# Nanobody variants against TPR repeat-containing protein 07 from Orientia

Target sequence (possibly a single domain): MQDKARLAEKHFYVGVSFLKLNKYQEAIENFDLAIKYKPNYSEAYVNKGFCLDSLGQQQAAIENFDLAIKYNPNYANAYDNKGFCLGKLGQL

Starting nanobody, numbered sequentially along the chain: QVQLVESGGGLVQPGGRLRLSCAASGFTSNNYLMQWYRQSPGTERELVAAIVISVNHTDYGDSVKGRFTISRDNAKTTVYLEMNSLKPEDTATYYCSAFQGLTEYWGRGTQVTVSS

Structure prediction before any mutation:
């Protein structure tokens, strides 16, 4: 299954393409496929969280940011996105 | 070292067509997103089209869908923007951009002017 990492990356970049065009649901579907092939894919979790936050699903977004931090505790972007999302919920 | 060089801009009448090219070099793999953005004076950059190089997945901004086509050559070193049915509102500087990993790379831009 050496191809799983390549499949994860392909779906990740398709997800990013949708995300940059504000097609958040389509982006989430591709980030989920990226995560299926690479369950520790911190970048996919962060971008999925961003899409969820953009759709108004802040608590689900925070769950994904937390998973991104779990798999990469030094991922500054995940902390930044979590903080912004918590601010929307009024907890900051 | 990643380099992006745009070409193919120019002056064209409404209803006309142009083909922009973006020559890409310095990438270590085909896993990246190539994009065309455009910007008119006094506006923010607008994403026009995107292509995932490794799988030829394409997507478009609503304002150009059906009129513009993004593609790549077989060697995956050049990305094109075929612009049909051009309108005065398409007048802008067009930028080639690449996203790989966490990094965005930018070309210098090429001017497209659609004058009535």
């Amino acid at each position: 299954m050496q191809d799983k990492a390549r499949l994860a990356e392909k779906h990740f970049y398709v997800g990013v393409s949708f995300l940059k065009l504000n097609k958040y649901q389509e982006a989430i579907e591709n980030f989920d496929l990226a995560i299926k092939y690479k369950p520790n894919y911190s970048e996919a979790y962060v971008n999925k969280g961003f899409c969820l936050d953009s759709l108004g699903q802040q608590q689900a977004a925070i769950e994904n940011f937390d998973l991104a931090i779990k798999y990469n505790p030094n991922y500054a972007n995940a902390y930044d996105n979590k903080g912004f999302c918590l601010g929307k919920l009024g907890q900051l | 070292q990643v380099q992006l060089v745009e070409s193919g801009g120019g002056l064209v009448q409404p209803g006309g067509r142009l083909r922009l090219s973006c020559a890409a070099s310095g990438f270590t793999s085909n896993n990246y997103l190539m994009q065309w953005y455009r910007q008119s004076p006094g506006t923010e950059r607008e994403l026009v089209a995107a292509i995932v190089i490794s799988v030829n997945h394409t997507d478009y901004g609503d304002s150009v869908k059906g009129r513009f086509t993004i593609s790549r050559d077989n060697a995956k070193t050049t990305v094109y923007l075929e612009m049909n049915s051009l309108k005065p509102e398409d007048t802008a500087t067009y930028y080639c951009s690449a996203f790989q990993g966490l990094t965005e790379y930018w070309g210098r831009g090429t001017q497209v002017t659609v004058s009535s």

All structures and binding outcomes were computed rather than measured.

## CDR1 and CDR3 near target Y13 and K20

The nanobody swaps Y32L and E104D came out behind the starting design in the prediction. Position 32 only grazed target Y13 with either side chain, and the shorter D104 kept the salt bridge to target K20, so the contacts did not explain the drop.

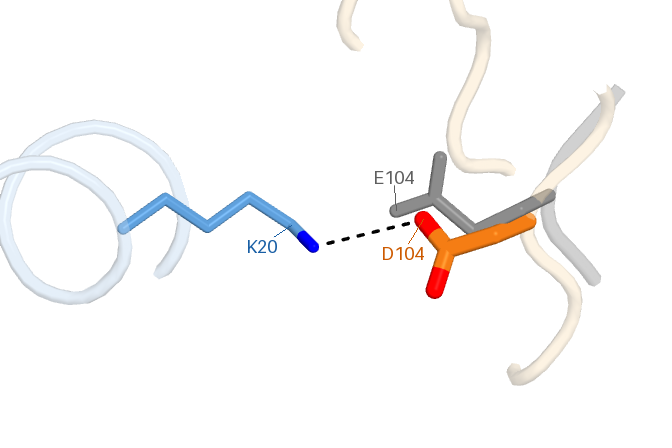
E104D beside target K20, with the old side chain gray, the new one orange and target residues blue. These views use one predicted model apiece and draw its polar contacts as dashes; the description keeps to bonds found in a majority of the models.

F99L with G101S, both in CDR3, also finished behind in the prediction. F99 had rested against target Y13, V16 and K20, which the smaller leucine hardly reached. S101 kept the backbone hydrogen bond to Y13, making lost packing at 99 the likelier cause.

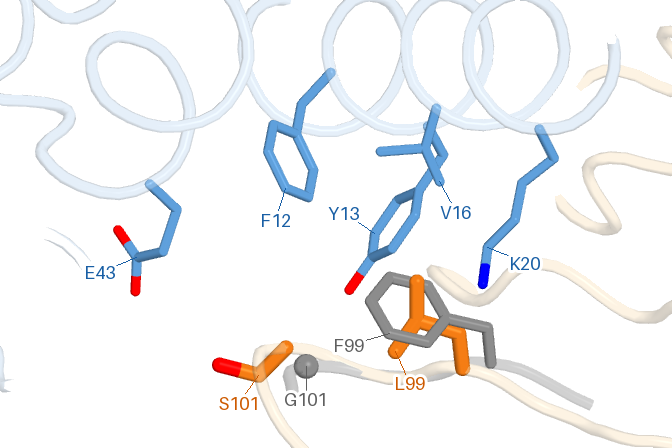
F99L and G101S with target F12, Y13, V16, K20 and E43.

## CDR2 and CDR1 along target K10 to K23

The CDR2 pair S54L and D59I fell far behind in the prediction. S54 had only brushed target K10, while D59 had touched F18 and L21 and formed a salt bridge with K23. The variant could not be placed reliably, leaving the effect of each swap unknown.

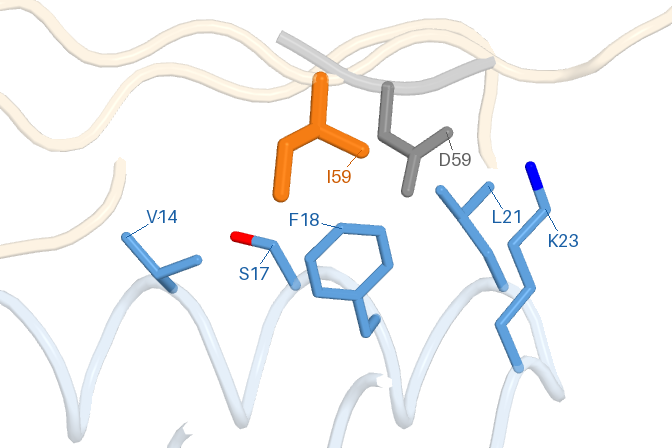
D59I with target V14, S17, F18, L21 and K23.

Combining V52L in CDR2 with Q100F in CDR3 put the prediction far behind. V52 had sat against target Y13 and V14, and Q100 had skimmed Y13. No dependable complex emerged, and either larger side chain may have crowded that tyrosine.

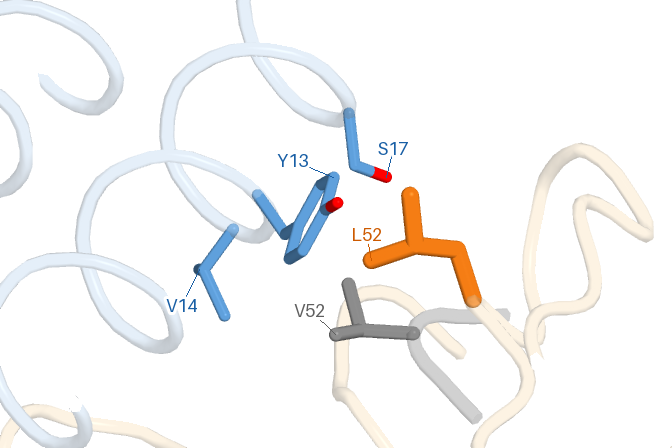
V52L with target Y13, V14 and S17.

L33M with D59Q likewise trailed by a wide margin in the prediction. L33, in CDR1, had lain against target V16, S17 and K20. Methionine changed its shape, and glutamine removed the charge that had paired with K23, but the model was too uncertain to show which mattered.

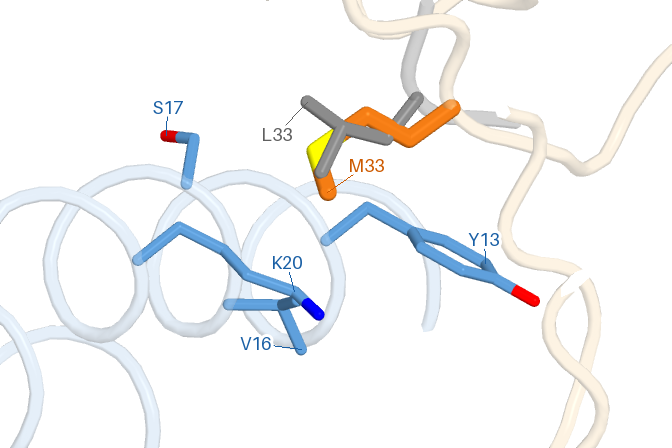
L33M with target Y13, V16, S17 and K20.

For Y32N and L33F, the prediction again came out far behind. The swaps removed a ring at the edge of target Y13 and added one where leucine had met V16, S17 and K20. Phenylalanine may have been too bulky, although no reliable geometry was obtained.

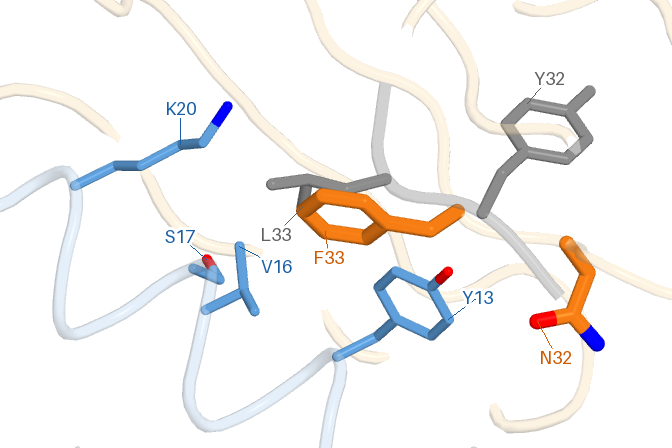
L33F and Y32N with target Y13, V16, S17 and K20.

Y32W and H57E together landed far behind in the prediction. H57, in CDR2, had covered target V14 and F18, a nonpolar patch that would be expected to suit a carboxylate poorly. With the binding mode unresolved, the tryptophan near Y13 could not be excluded as a cause.

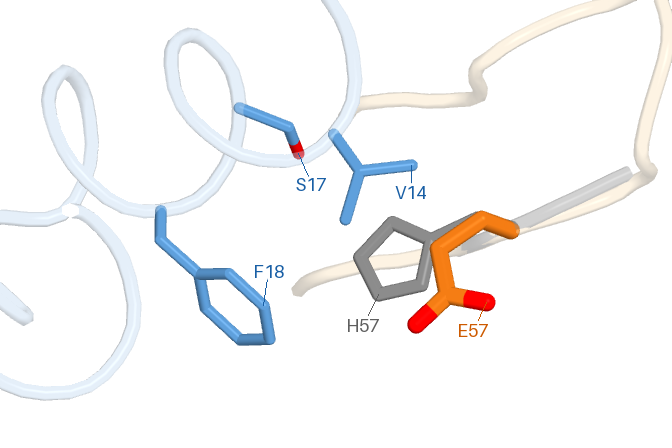
H57E with target V14, S17 and F18, the variant overlaid on the earlier design's pose.

Pairing L33F with V52L left the variant far behind in the prediction. Both swaps enlarged residues already touching the target helix between Y13 and K20. The model again found no convincing placement, consistent with limited room there.

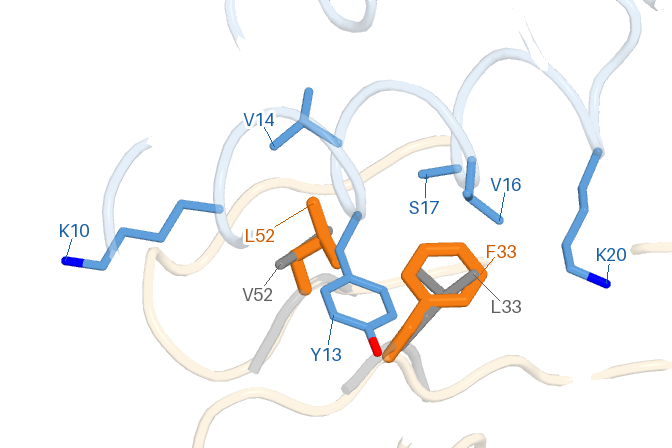
L33F and V52L with target K10, Y13, V14, V16, S17 and K20, the variant overlaid on the earlier design's pose.

V55D with D59I came out ahead in the prediction and became the working design. D55 kept valine's contact with target K10 and added a salt bridge to it. I59 gave up L21 and the K23 bridge, lying instead against V14, S17 and F18, a largely nonpolar surface suited to isoleucine.

Nearby, nanobody L33 shifted from target S17 and K20 toward Y13, and N31 traded packing against Y13 for a backbone hydrogen bond. D59I had also been in a variant that fell far behind, so its effect apparently depended on the accompanying swap.

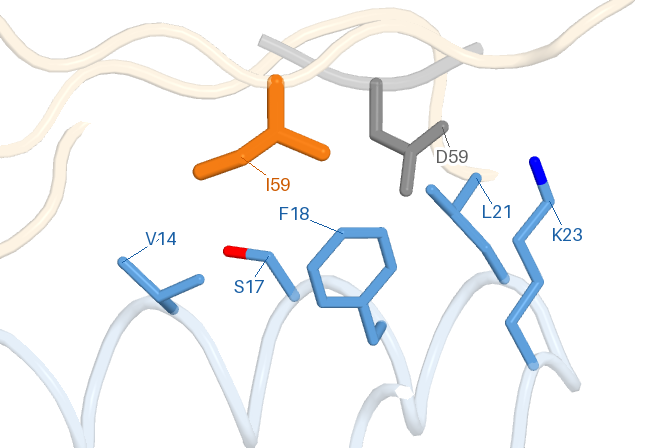
D59I with target V14, S17, F18, L21 and K23.

## CDR2 and CDR3 at the flanks of the site

I59D, L102F and E104D dropped far behind the working design in the prediction. The restored D59 hydrogen-bonded to target S17 and touched L21 but left V14 and F18, and framework D62 lost its salt bridge to target K23. F102 still met target E43 and Y75, and D104 still paired with K20. The changed contacts pointed to position 59, though it was not tested alone.

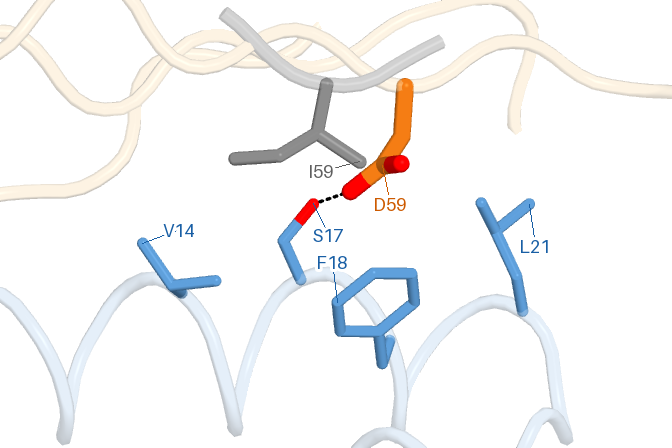
I59D with target V14, S17, F18 and L21.

With L33I and D55E, the prediction fell well short of the working design, far behind it. I33 still touched target Y13, but the longer E55 moved its salt bridge from target K10 to R6. Nanobody L47 also lost K20, and F99 lost F12. The acid's reach or isoleucine's branching may have disturbed the fit.

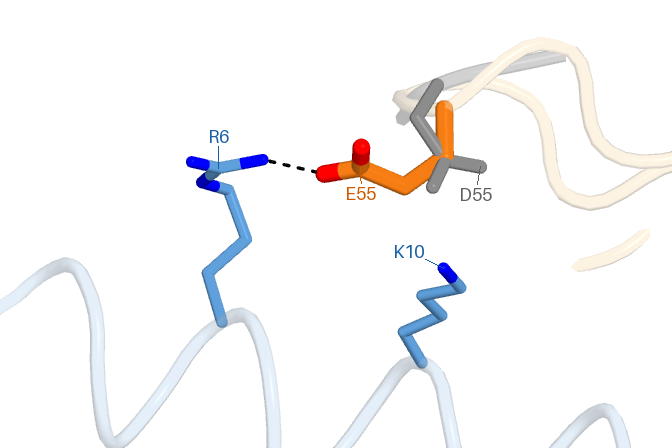
D55E with target R6 and K10.

F99Y and L102M came out about level in the prediction and were not kept. Tyrosine preserved the ring's contacts with target F12, Y13 and V16, while M102 retained E43 and lost Y75. Both positions seemed to tolerate these modest changes.

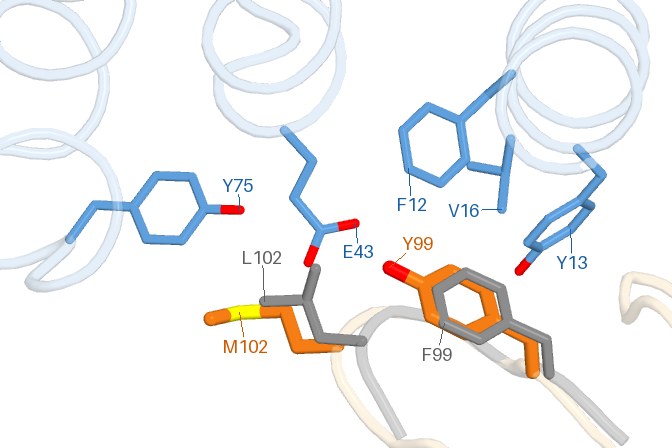
F99Y and L102M with target F12, Y13, V16, E43 and Y75.

## The three loops around target Y13

The prediction placed N31S with V52I behind the working design. S31 kept a hydrogen bond to target E9 but lost asparagine's packing there and the backbone bond to Y13. I52 sat more closely against target Y13 and V14 than valine had, which apparently did not compensate.

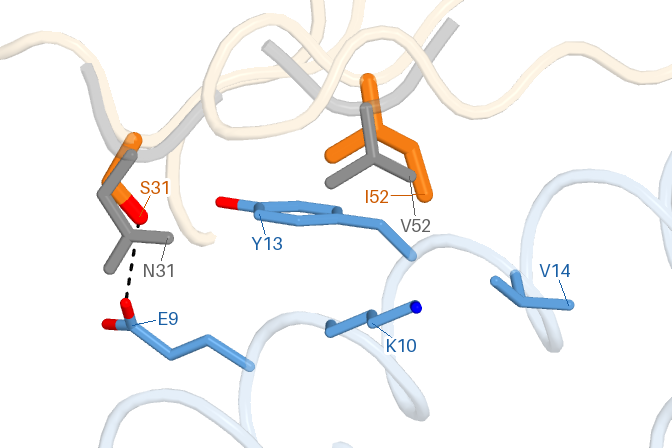
N31S and V52I with target E9, K10, Y13 and V14.

L33R together with I59L ended far behind in the prediction, without a trustworthy complex. Arginine put a long, charged side chain where leucine had met target Y13, on a lysine-rich face that might repel it. Leucine at 59 altered the shape that had fitted V14, S17 and F18.

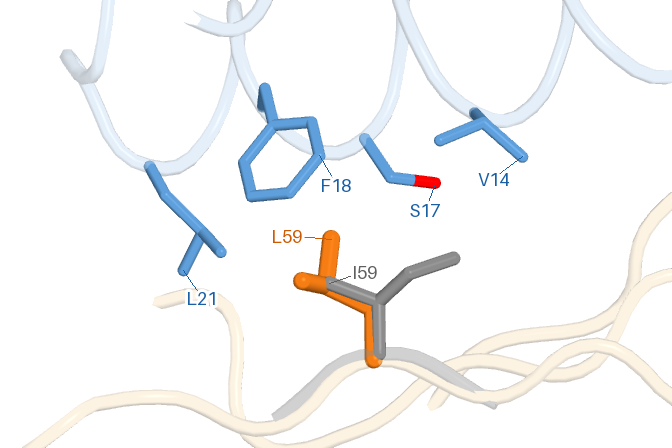
I59L with target V14, S17, F18 and L21, the variant overlaid on the earlier design's pose.

S54L, L102V and E104D moved ahead in the prediction, and all were carried forward. S54 had made no consistent contact, whereas L54 lay against target R6 and K10, whose long aliphatic stems can accommodate leucine. V102 kept Y75 but lost E43, and D104 retained the K20 bridge. Nanobody Q35 and F99 gained contact with K20, and V52 with Y13.

The added packing plausibly drove the gain. S54L and E104D had each appeared in variants that fell behind, again suggesting that context mattered.

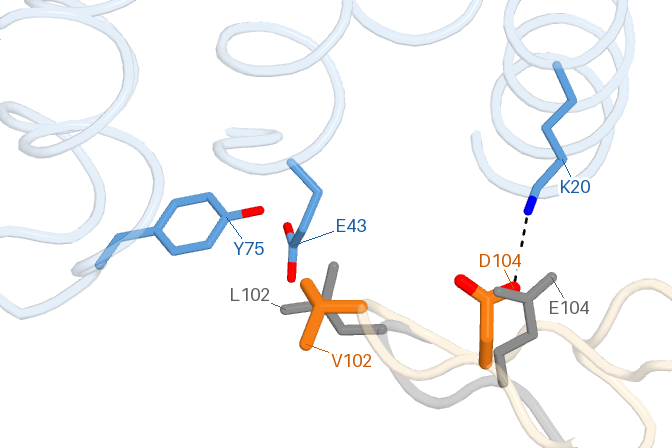
L102V and E104D with target K20, E43 and Y75.

Introducing L33W and Q35W sent the prediction far behind the new working design. L33 had touched target Y13, and Q35 had hydrogen-bonded to K20. Two indole rings probably overfilled this space, although the modelled complex was too uncertain to confirm it.

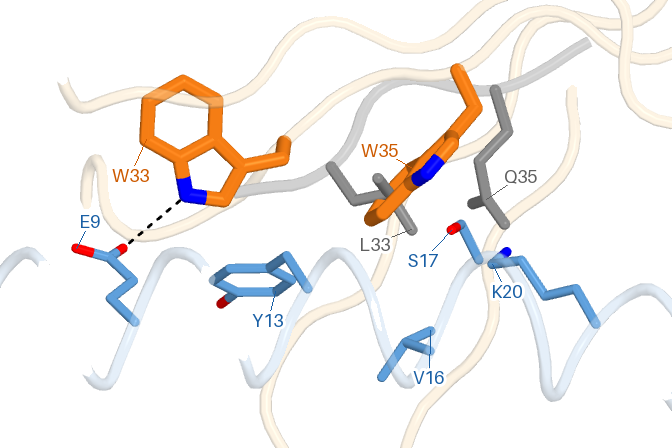
L33W and Q35W with target E9, Y13, V16, S17 and K20.

A50K with G101R also came out far behind in the prediction. A50, in CDR2, had just reached target S17, and the G101 backbone had bonded to Y13. No credible arrangement was found, perhaps because long, positive side chains had replaced small residues facing a basic helix.

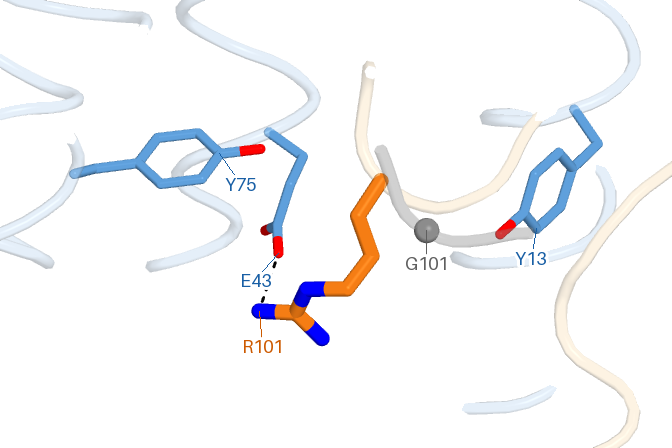
G101R with target Y13, E43 and Y75.

F99M and D104W came out ahead in the prediction and were kept. M99 held target F12, Y13 and V16 but released K20. W104 replaced the salt bridge with packing against V16 and K20, where a broad ring could cover both the valine and the lysine stem.

Nanobody Q35 gained a hydrogen bond to target S17 and H57 reached K10, while the bonds from N31 to Y13 and from Y37 to K20 were lost. The two swaps may have complemented each other, but neither was isolated.

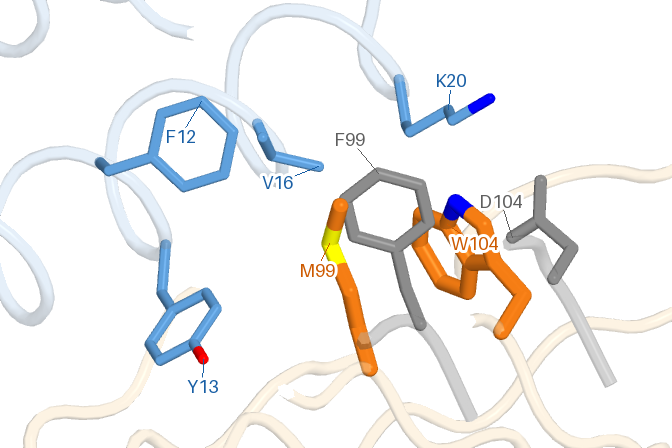
F99M and D104W with target F12, Y13, V16 and K20.

## The interface as a whole

The best design carried S54L, V55D, D59I, F99M, L102V and E104W. It finished far ahead of the start in the prediction, with a confidently modelled interface.

Final sequence: QVQLVESGGGLVQPGGRLRLSCAASGFTSNNYLMQWYRQSPGTERELVAAIVILDNHTIYGDSVKGRFTISRDNAKTTVYLEMNSLKPEDTATYYCSAMQGVTWYWGRGTQVTVSS

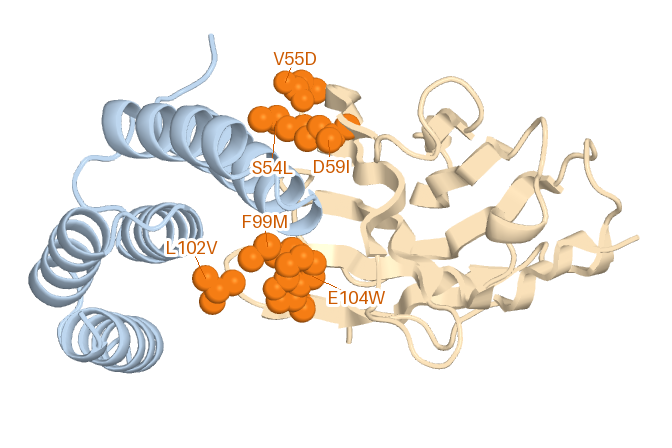
The final complex, with the target pale blue, the nanobody pale orange and side chains that differ from the start as orange spheres.

The predictions favored nonpolar coverage of the target helix: nanobody L54 against R6, I59 against V14 and S17, and W104 against V16 and K20. Position 99 suited methionine or an aromatic ring over F12, Y13 and V16, while the leucine variant lost most of its contact. L33, V52 and H57 were retained around target Y13 and V14.

The favored polar contacts were nanobody D55 with target K10, N31 with E9, Q35 with S17, D62 with K23, and the G101 backbone with Y13. The original salt bridges from positions 59 and 104 were dispensable.

The predictions argued against replacing L33, enlarging 35 or 52, adding positive charge at 50 or 101, lengthening the acid at 55, and placing acids at 57 or 59. Every variant combined swaps, so these preferences remain inferences.